The starting design was a 73-residue minibinder against a MIP18 family-like domain-containing protein from Bifidobacterium gallicum.

Target sequence: MKAIDDIGRATAEDVKEALHQVIDPELGIDVVDLGLVYGIEIDELGRAILTMTLTTPACPLTDLIEDECATTLAGLVEEFRIDWTWTPRWTVNNITPEGREQLAAIGFNLDALPRY

Starting binder: SSPAAERAYRAEYERKKRRVEYLKKLSDLDDPEVARLFRILEKKLQKPMPDPIALEIYSLPIEYLADKARARQ

Here is the predicted structure of the unmutated complex.
Amino acid sequence: MKAIDDIGRATAEDVKEALHQVIDPELGIDVVDLGLVYGIEIDELGRAILTMTLTTPACPLTDLIEDECATTLAGLVEEFRIDWTWTPRWTVNNITPEGREQLAAIGFNLDALPRY
Amino acid sequence: SSPAAERAYRAEYERKKRRVEYLKKLSDLDDPEVARLFRILEKKLQKPMPDPIALEIYSLPIEYLADKARARQ
């Protein structure tokens, strides 16, 4: 039960749940399940700071994710910012169990491949 | 955006595409899993060029296939 003084601002978990709508269009898998979201912070003014990564700062994918986040988070947070980071480097081990299941459905069973 | 990063990415894509072509010549295509992986890789690496996350994921089967080809020596 939430407190009577709860102002109803989105939590980091609310933002994370919304980010499941931000999809890599080639893979059809969301940025959360691809392990691209390293952190979410919500300040006292309802502003979200998303720490995210990719394998390279290739312009089209970062712009696409920025645009999809803007659409997805509209009305959920007062404003947001993506702090892109390349450290630690993203690896396929970042992919969630749900992301691995979706990859298996399109022919990439990561659990069957050797780890080196 | 960075033109240098885009050129580096294209060079990486082309190297992986050539590596798949080479590995196929060394591989046992009677193995159903090997044949399946080459079919998927060739389809995904044709056109359009994959995005950077997809390319990293596709690279894992390349290493697996390279290991299997090496073990046949």
């Amino acid at each position: 039960m939430k407190a009577i003084d709860d102002i109803g601002r989105a939590t980091a978990e609310d933002v994370k749940e919304a980010l499941h709508q931000v999809i890599d269009p080639e893979l059809g898998i969301d940025v959360v399940d691809l392990g691209l979201v390293y952190g979410i912070e919500i300040d006292e003014l309802g502003r979200a700071i998303l720490t995210m990564t990719l394998t390279t700062p290739a312009c089209p994918l970062t712009d696409l994710i920025e645009d999809e986040c803007a659409t997805t988070l509209a009305g959920l947070v007062e404003e947001f910012r993506i702090d892109w980071t390349w450290t630690p480097r993203w690896t396929v081990n970042n992919i969630t169990p749900e992301g691995r299941e979706q990859l298996a459905a399109i022919g990439f069973n990561l659990d069957a491949l050797p780890r080196y | 955006s960075s033109p240098a990063a885009e050129r580096a990415y294209r060079a990486e894509y082309e190297r992986k595409k050539r590596r798949v072509e080479y590995l196929k010549k060394l591989s046992d295509l009677d193995d159903p899993e090997v044949a399946r992986l080459f079919r998927i890789l060739e389809k995904k690496l044709q056109k359009p060029m994959p995005d950077p996350i997809a390319l990293e994921i596709y690279s894992l089967p390349i290493e697996y296939l390279a290991d299997k080809a090496r073990a046949r020596q």

The binder sat mainly on its third helix, whose Ile53 and Ile57 met a hydrophobic surface around target Trp90. Its second helix lay against target Gly107 and Phe108, and its N-terminus reached target Cys59. All structures and binding effects described here came from computation, not experiment. Each step edited the best design so far, called the parent sequence.

## Step 1: Asp30Asn/Lys44Arg

Binder Lys44, in the second helix, rested against target Phe108, while Asp30, in a loop, had no lasting contact. In the Asp30Asn/Lys44Arg mutant, predicted target binding was enhanced, and both edits were kept. Arg44 hydrogen-bonded to the backbone of target Glu26, whereas Asn30 stayed unengaged. Arginine's longer reach was a plausible cause, though the edits were not separated.

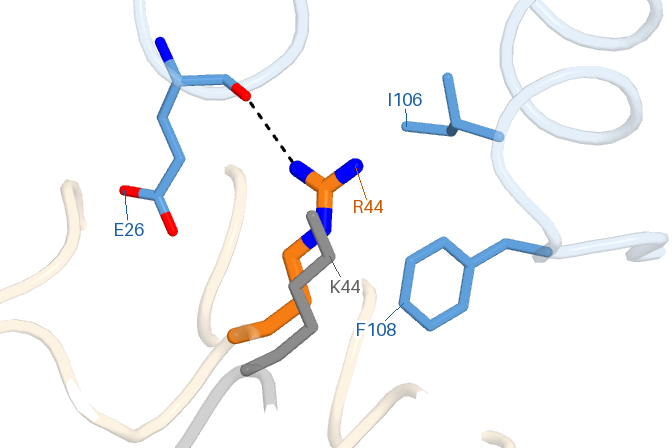
Lys44Arg, with the old side chain gray, the new one orange, and target Glu26, Ile106 and Phe108 blue. Only one of the repeated predictions is pictured each time, with dashes for its possible hydrogen bonds; the discussion ignores those that don't recur across predictions.

## Step 2: Tyr64Ile

Binder Tyr64, in the third helix, lay against target Leu113. As for Tyr64Ile, this binder was predicted to bind more loosely, and the edit was dropped. Isoleucine still touched that leucine, so hydrophobic contact alone seemed insufficient; the broad ring may have covered it better.

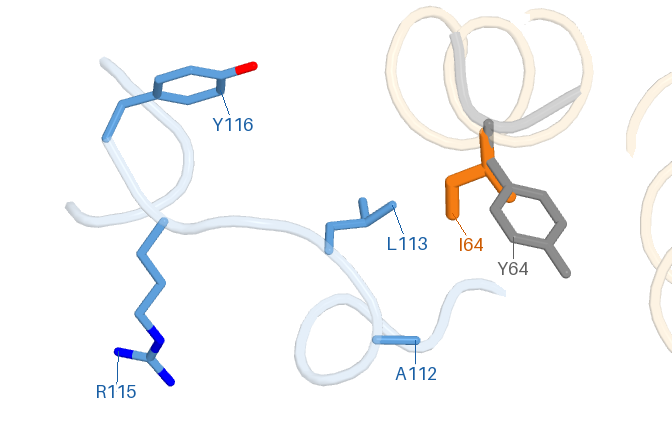
Tyr64Ile beside target Ala112, Leu113, Arg115 and Tyr116.

## Step 3: Ile53Tyr/Glu56Gln

Binder Ile53 nestled among target Leu34, Leu36, Leu54 and Trp90, and binder Glu56 touched target Thr55 and Trp90. The Ile53Tyr/Glu56Gln variant was predicted to engage the target far less strongly than the parent sequence, which stood. No reliable bound arrangement emerged. Tyrosine was probably too bulky for the leucine-lined pocket, although glutamine may have contributed.

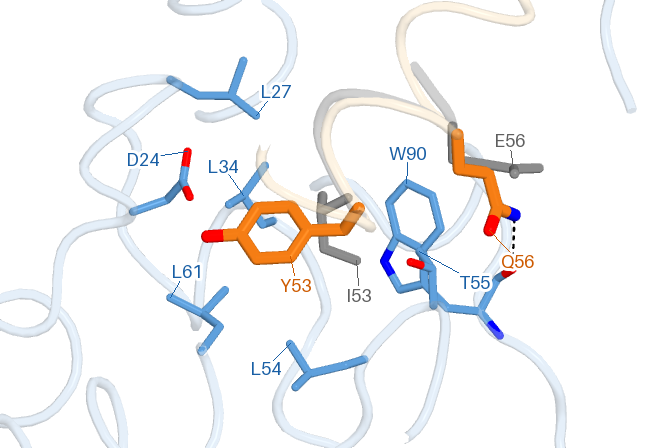
Ile53Tyr/Glu56Gln near target Leu34, Leu54, Thr55 and Trp90.

## Step 4: Glu33His/Arg36Ala

In the binder's second helix, Arg36 hydrogen-bonded to the backbone of target Gly107, while Glu33 had no regular partner. With Glu33His/Arg36Ala, the modelled binder held the target less firmly, and the pair was discarded. Ala36 lost contact, and His33 only grazed target Ala112 and Leu113. The missing hydrogen bond seemed the likelier cost.

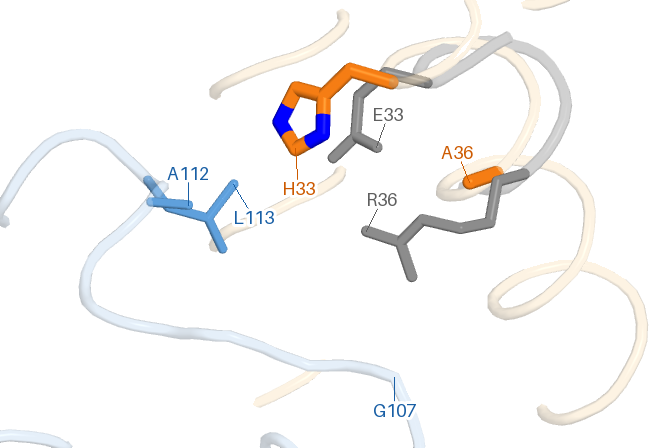
Glu33His/Arg36Ala with target Gly107, Ala112 and Leu113.

## Step 5: Lys47Pro

Binder Lys47, in the loop before the third helix, leaned on target Glu26. Lys47Pro yielded a binder expected to grip far less firmly than the parent sequence, and was rejected. The variant could not be placed with confidence. Proline may have distorted the loop by restricting its backbone, and it also removed a positive charge beside an acidic residue.

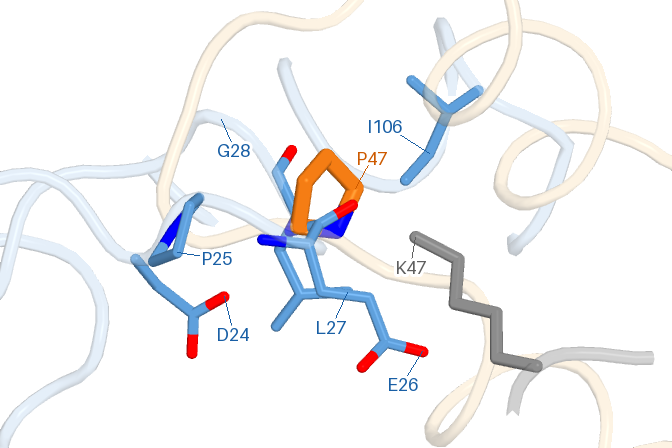
Lys47Pro, laid onto the earlier design's pose, near target Asp24, Pro25 and Glu26.

## Step 6: Asp51Glu

Binder Asp51, in the same loop, touched target Leu61 and sat near the like charges of target Asp24 and Glu26, its backbone hydrogen-bonding to the latter. Set against the parent sequence, Asp51Glu bound far more weakly in the prediction, so aspartate stayed. The binding geometry was left uncertain. The longer side chain may have pushed its charge closer to the target's acids.

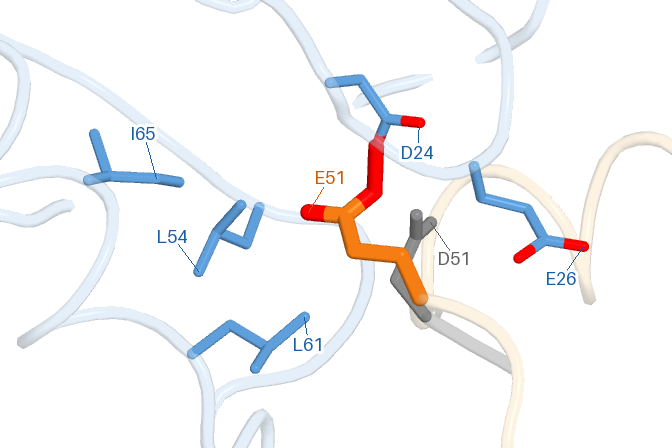
Asp51Glu among target Asp24, Glu26 and Leu61.

## Step 7: Ser1Asn/Glu56Ser

Binder Ser1 touched target Ala58, and binder Glu56 lay across target Thr55 and Trp90. In the Ser1Asn/Glu56Ser mutant, computed binding was diminished, and neither edit survived. Asn1 hydrogen-bonded with target Pro60, Thr62 and Asp63, and Ser56 with target Thr55. However, Ser56 did not reach target Trp90, and binder Ile53 lost target Leu34 as other contacts shifted. The new polar bonds apparently did not repay the disturbed packing.

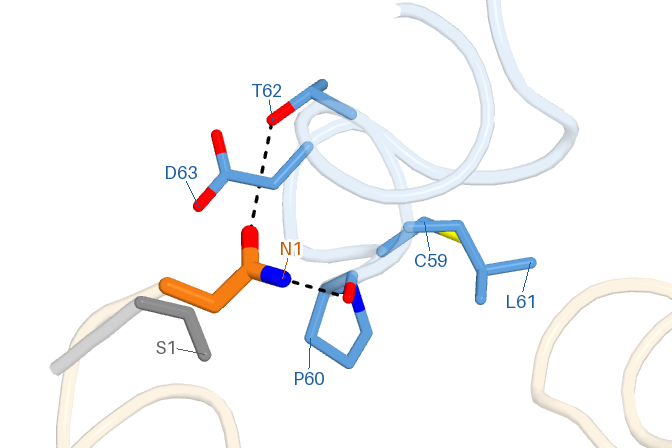
Ser1Asn near target Pro60, Thr62 and Asp63, with the old binder laid onto the new pose.

## Step 8: Ile53Lys/Leu60Tyr

Binder Ile53 occupied the target's leucine-lined pocket, while Leu60, further along the same helix, met target Val92 and Tyr116. As for Ile53Lys/Leu60Tyr, predicted binding was far looser, and the pair was dropped. The complex had no dependable structure. Burying lysine's charge among leucines would be costly, though the tyrosine's share was unknown.

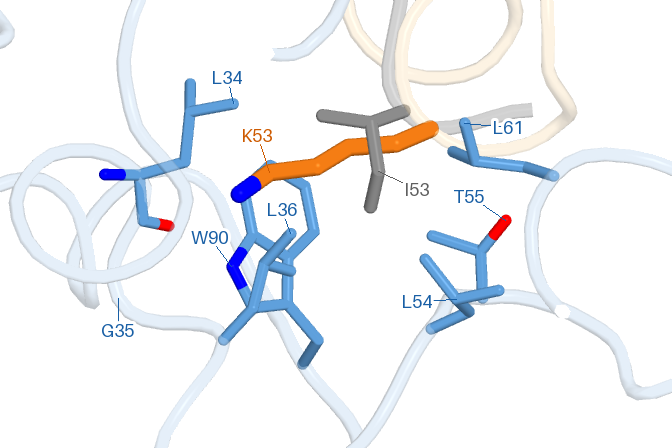
Ile53Lys, laid onto the earlier design's pose, among target Leu34, Leu36, Leu54 and Trp90.

## Step 9: Pro61Leu

Binder Pro61, within the third helix, contacted target Phe108 and Leu113. The Pro61Leu variant was computed to engage the target far less strongly than the parent sequence, and was set aside. Its position on the target was unresolved. Although the surroundings were hydrophobic, there may have been too little room for leucine.

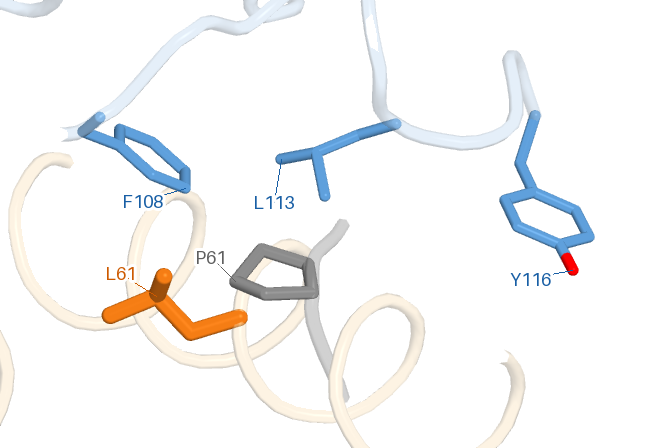
Pro61Leu beside target Phe108, Leu113 and Tyr116.

## Step 10: Ser27Ala/Pro61Thr

Binder Pro61 still met target Phe108 and Leu113, and the binder's loop residue Ser27 had no lasting contact. With Ser27Ala/Pro61Thr, the binder was predicted to hold the target more firmly, and it became the parent sequence. Thr61 touched only target Phe108, Ala27 remained unengaged, and binder Glu56 lost target Thr55. These contacts did not explain the gain, but compact threonine apparently fitted where leucine had not.

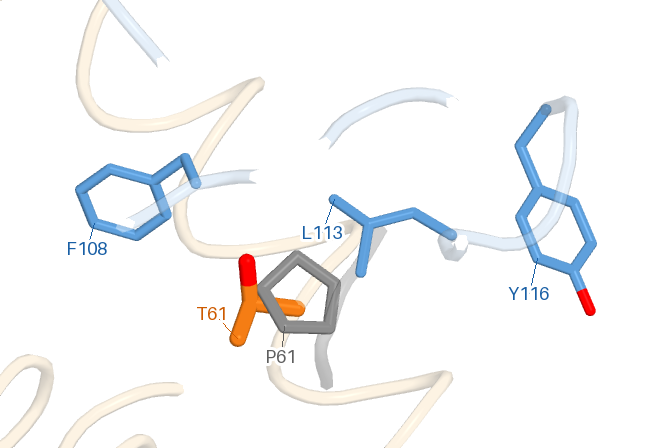
Pro61Thr beside target Phe108, Leu113 and Tyr116.

## Step 11: Leu60Ile

Binder Leu60 rested on target Val92. Leu60Ile yielded a binder expected to grip about as firmly as the parent sequence, so leucine stayed. Isoleucine reached target Leu113 and Tyr116 as well as Val92. The site seemed to accept either aliphatic shape, and touching more residues brought no evident advantage.

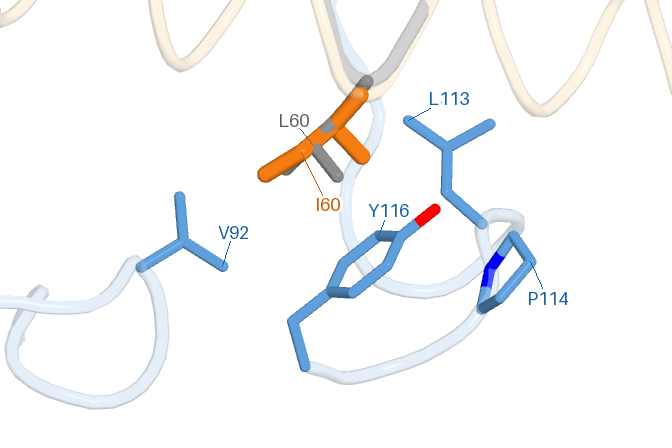
Leu60Ile with target Val92, Leu113, Pro114 and Tyr116.

## Step 12: Tyr9Leu

Binder Tyr9, in the first helix, only brushed target Ala58. Against the parent sequence, Tyr9Leu was predicted to bind tighter, and it was carried forward. Leucine's contact was equally faint, but binder Lys47 and Asp51 settled against target Glu26, with Asp51 leaving target Leu61, and binder Met49 reached target Pro60. The benefit was probably indirect, through a change in how the binder sat.

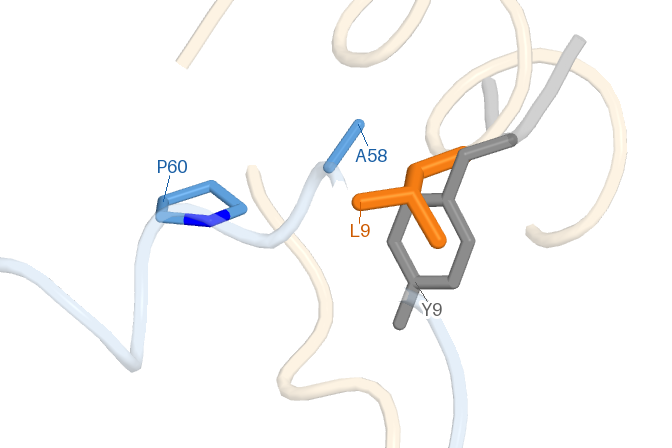
Tyr9Leu near target Ala58 and Pro60.

## Step 13: Arg44Trp/Tyr64His

Binder Arg44 formed a salt bridge with target Glu26 and hydrogen-bonded to its backbone; binder Tyr64 touched target Leu113. In the Arg44Trp/Tyr64His mutant, predicted binding was diminished, and the parent sequence stood. Trp44 lay against target Glu26, Ile106 and Phe108 without those polar bonds, while His64 kept target Leu113. Losing arginine's bonds, shrinking the ring at 64, or both could have been responsible.

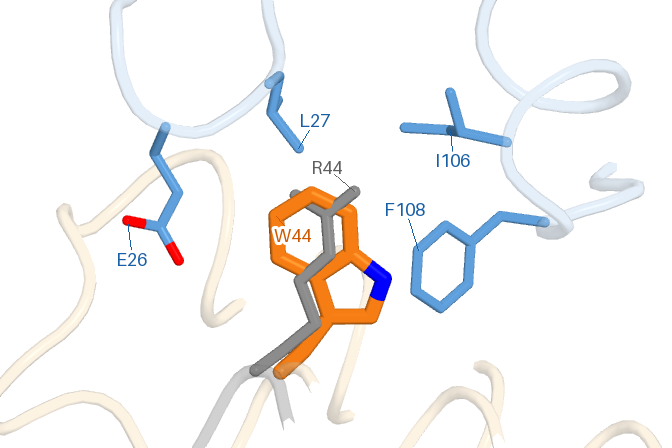
Arg44Trp beside target Glu26, Leu27, Ile106 and Phe108.

## Step 14: Ala5Gly/Leu29Lys

Binder Ala5, in the first helix, touched target Ala58, and the binder's loop residue Leu29 had no regular partner. As for Ala5Gly/Leu29Lys, the modelled binder bound more tightly, and both edits were kept. Gly5 only skimmed target Ala58, and Lys29 stayed unengaged. Binder Ser1 gained backbone and side-chain hydrogen bonds to target Asp63, while binder Met49 left target Pro60. Removing the methyl group may have let the N-terminus settle, though neither edit was tested alone.

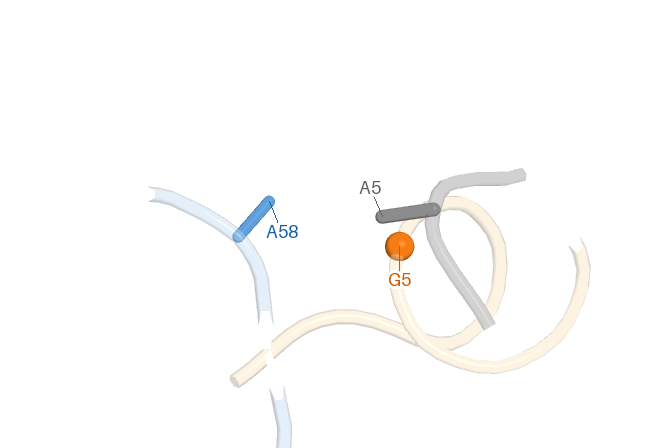
Ala5Gly next to target Ala58.

## Step 15: Gly5Ala/Pro52Ser

Binder Gly5 skimmed target Ala58. Binder Pro52, opening the third helix, touched target Thr56, Cys59 and Leu61, and its backbone hydrogen-bonded to target Thr55. The Gly5Ala/Pro52Ser variant was predicted to engage less strongly than the parent sequence, and was discarded. Ser52 bonded to target Thr55 but otherwise kept only target Cys59, Ala5 made scant contact, and binder Ser1 lost its bonds to target Asp63. Both the missing proline ring and the shifted N-terminus plausibly mattered.

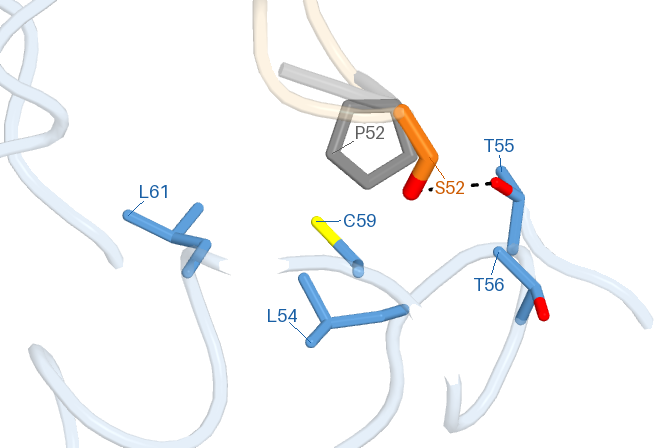
Pro52Ser among target Thr55, Thr56, Cys59 and Leu61.

## Step 16: Tyr64Met

Binder Tyr64 now covered target Leu113 and Pro114. With Tyr64Met, the binder was computed to hold the target less firmly, so tyrosine remained. Methionine touched target Ala112 instead. Together with the earlier isoleucine result, this suggested that the patch preferred tyrosine's flat ring to a branched or flexible hydrophobic chain.

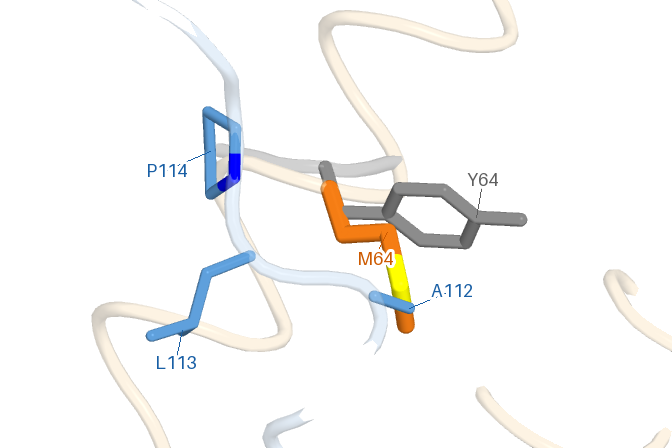
Tyr64Met beside target Ala112, Leu113 and Pro114.

## Step 17: Ser1Glu/Glu56Leu

Binder Ser1 touched target Cys59 and Pro60 and hydrogen-bonded to target Asp63; binder Glu56 met target Thr55 and Trp90. Ser1Glu/Glu56Leu yielded a binder predicted to grip far less firmly than the parent sequence, and was rejected. Leu56 kept the same neighbours, but Glu1 touched only target Pro57, and binder Ile53 lost target Leu54. Repulsion from target Asp63 may have displaced the N-terminus, although leucine could also have contributed.

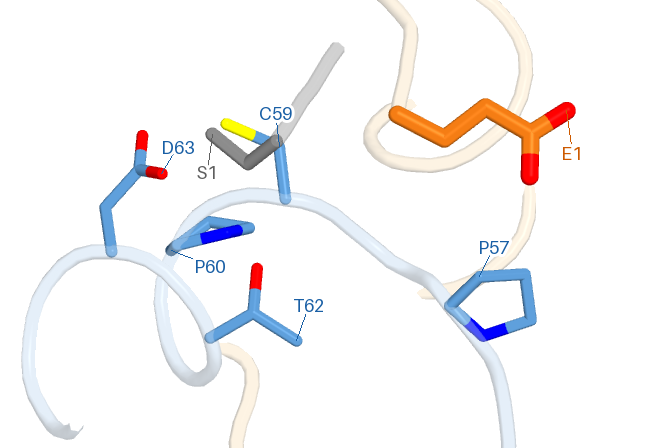
Ser1Glu near target Pro57, Cys59, Pro60 and Asp63.

## Step 18: Arg36Tyr/Tyr58Ile

Binder Arg36 bonded to the backbone of target Gly107. Binder Tyr58, in the third helix, lay against target Glu26 and Phe108 and hydrogen-bonded to the glutamate. Compared with the parent sequence, Arg36Tyr/Tyr58Ile was expected to bind more weakly, and was not kept. Tyr36 touched target Gly107 without bonding, and Ile58 scarcely reached target Phe108. The lost hydrogen bonds and ring contact probably outweighed gains elsewhere, including a salt bridge from binder Arg44 to target Glu26.

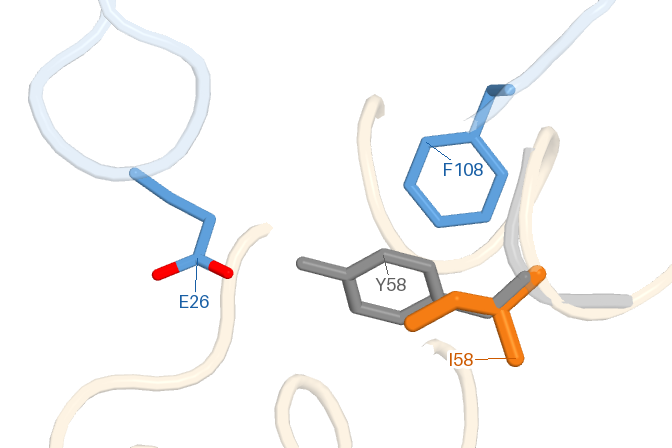
Tyr58Ile with target Glu26 and Phe108.

## Step 19: Ile53Lys/Tyr64Trp

Binder Ile53 sat among target Leu34, Leu36, Leu54 and Trp90, and binder Tyr64 on target Leu113 and Pro114. In the Ile53Lys/Tyr64Trp mutant, predicted binding was greatly diminished, and the parent sequence stood. No trustworthy placement emerged. Lysine in the hydrophobic pocket was again the likely cause, so little could be concluded about tryptophan.

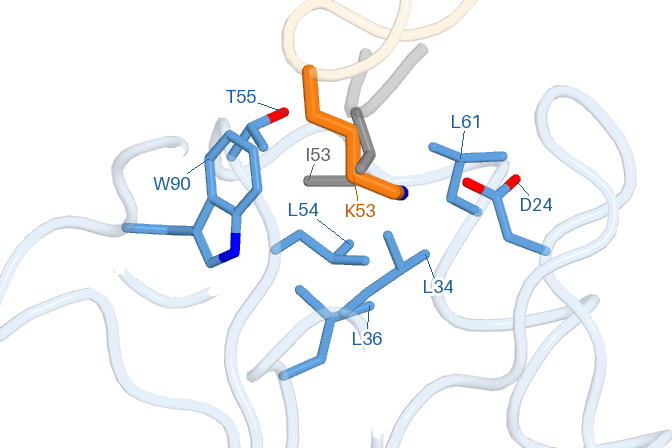
Ile53Lys among target Leu34, Leu36, Leu54 and Trp90.

## The resulting design

The best design came from step 14 and carried Ala5Gly/Tyr9Leu/Ser27Ala/Leu29Lys/Asp30Asn/Lys44Arg/Pro61Thr. It was predicted to bind far better than the start, with a confidently modelled interface.

Final binder: SSPAGERALRAEYERKKRRVEYLKKLADKNDPEVARLFRILEKRLQKPMPDPIALEIYSLTIEYLADKARARQ

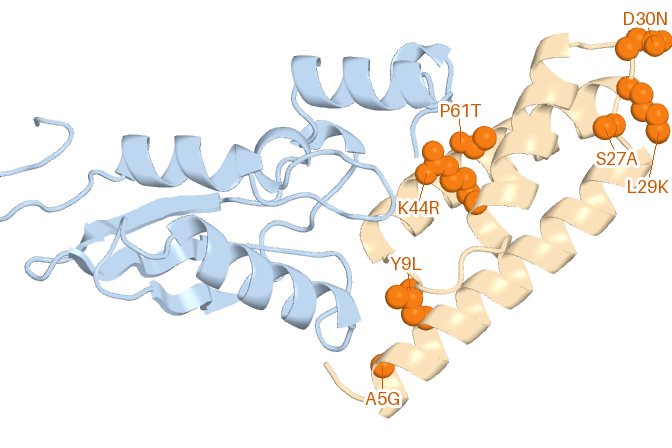
The whole final complex, with the target pale blue, the binder pale orange, and side chains that differ from the start as orange spheres.

The predictions favored a closely fitted third helix on the binder: proline at 52, isoleucine at 53 in the leucine-lined pocket, leucine or isoleucine at 60, a compact residue such as threonine at 61, and tyrosines at 58 and 64. Binder Ala54 and Ile57 also lay in this interface but were never varied, and Glu56 was changed only alongside other edits, never with a gain.

Around that core, they favored polar partners on the binder: Arg36 for the backbone of target Gly107, Arg44 and Lys47 for target Glu26, and Ser1 for target Asp63. Gains came with edits at the rim or outside the interface, including leucine at 9 and, as part of a pair, glycine at 5. The predictions disfavored proline at binder position 47, glutamate at 51, leucine at 61, and isoleucine or methionine at 64. Less directly, paired edits argued against charge or bulk at 53 and an acidic side chain at 1.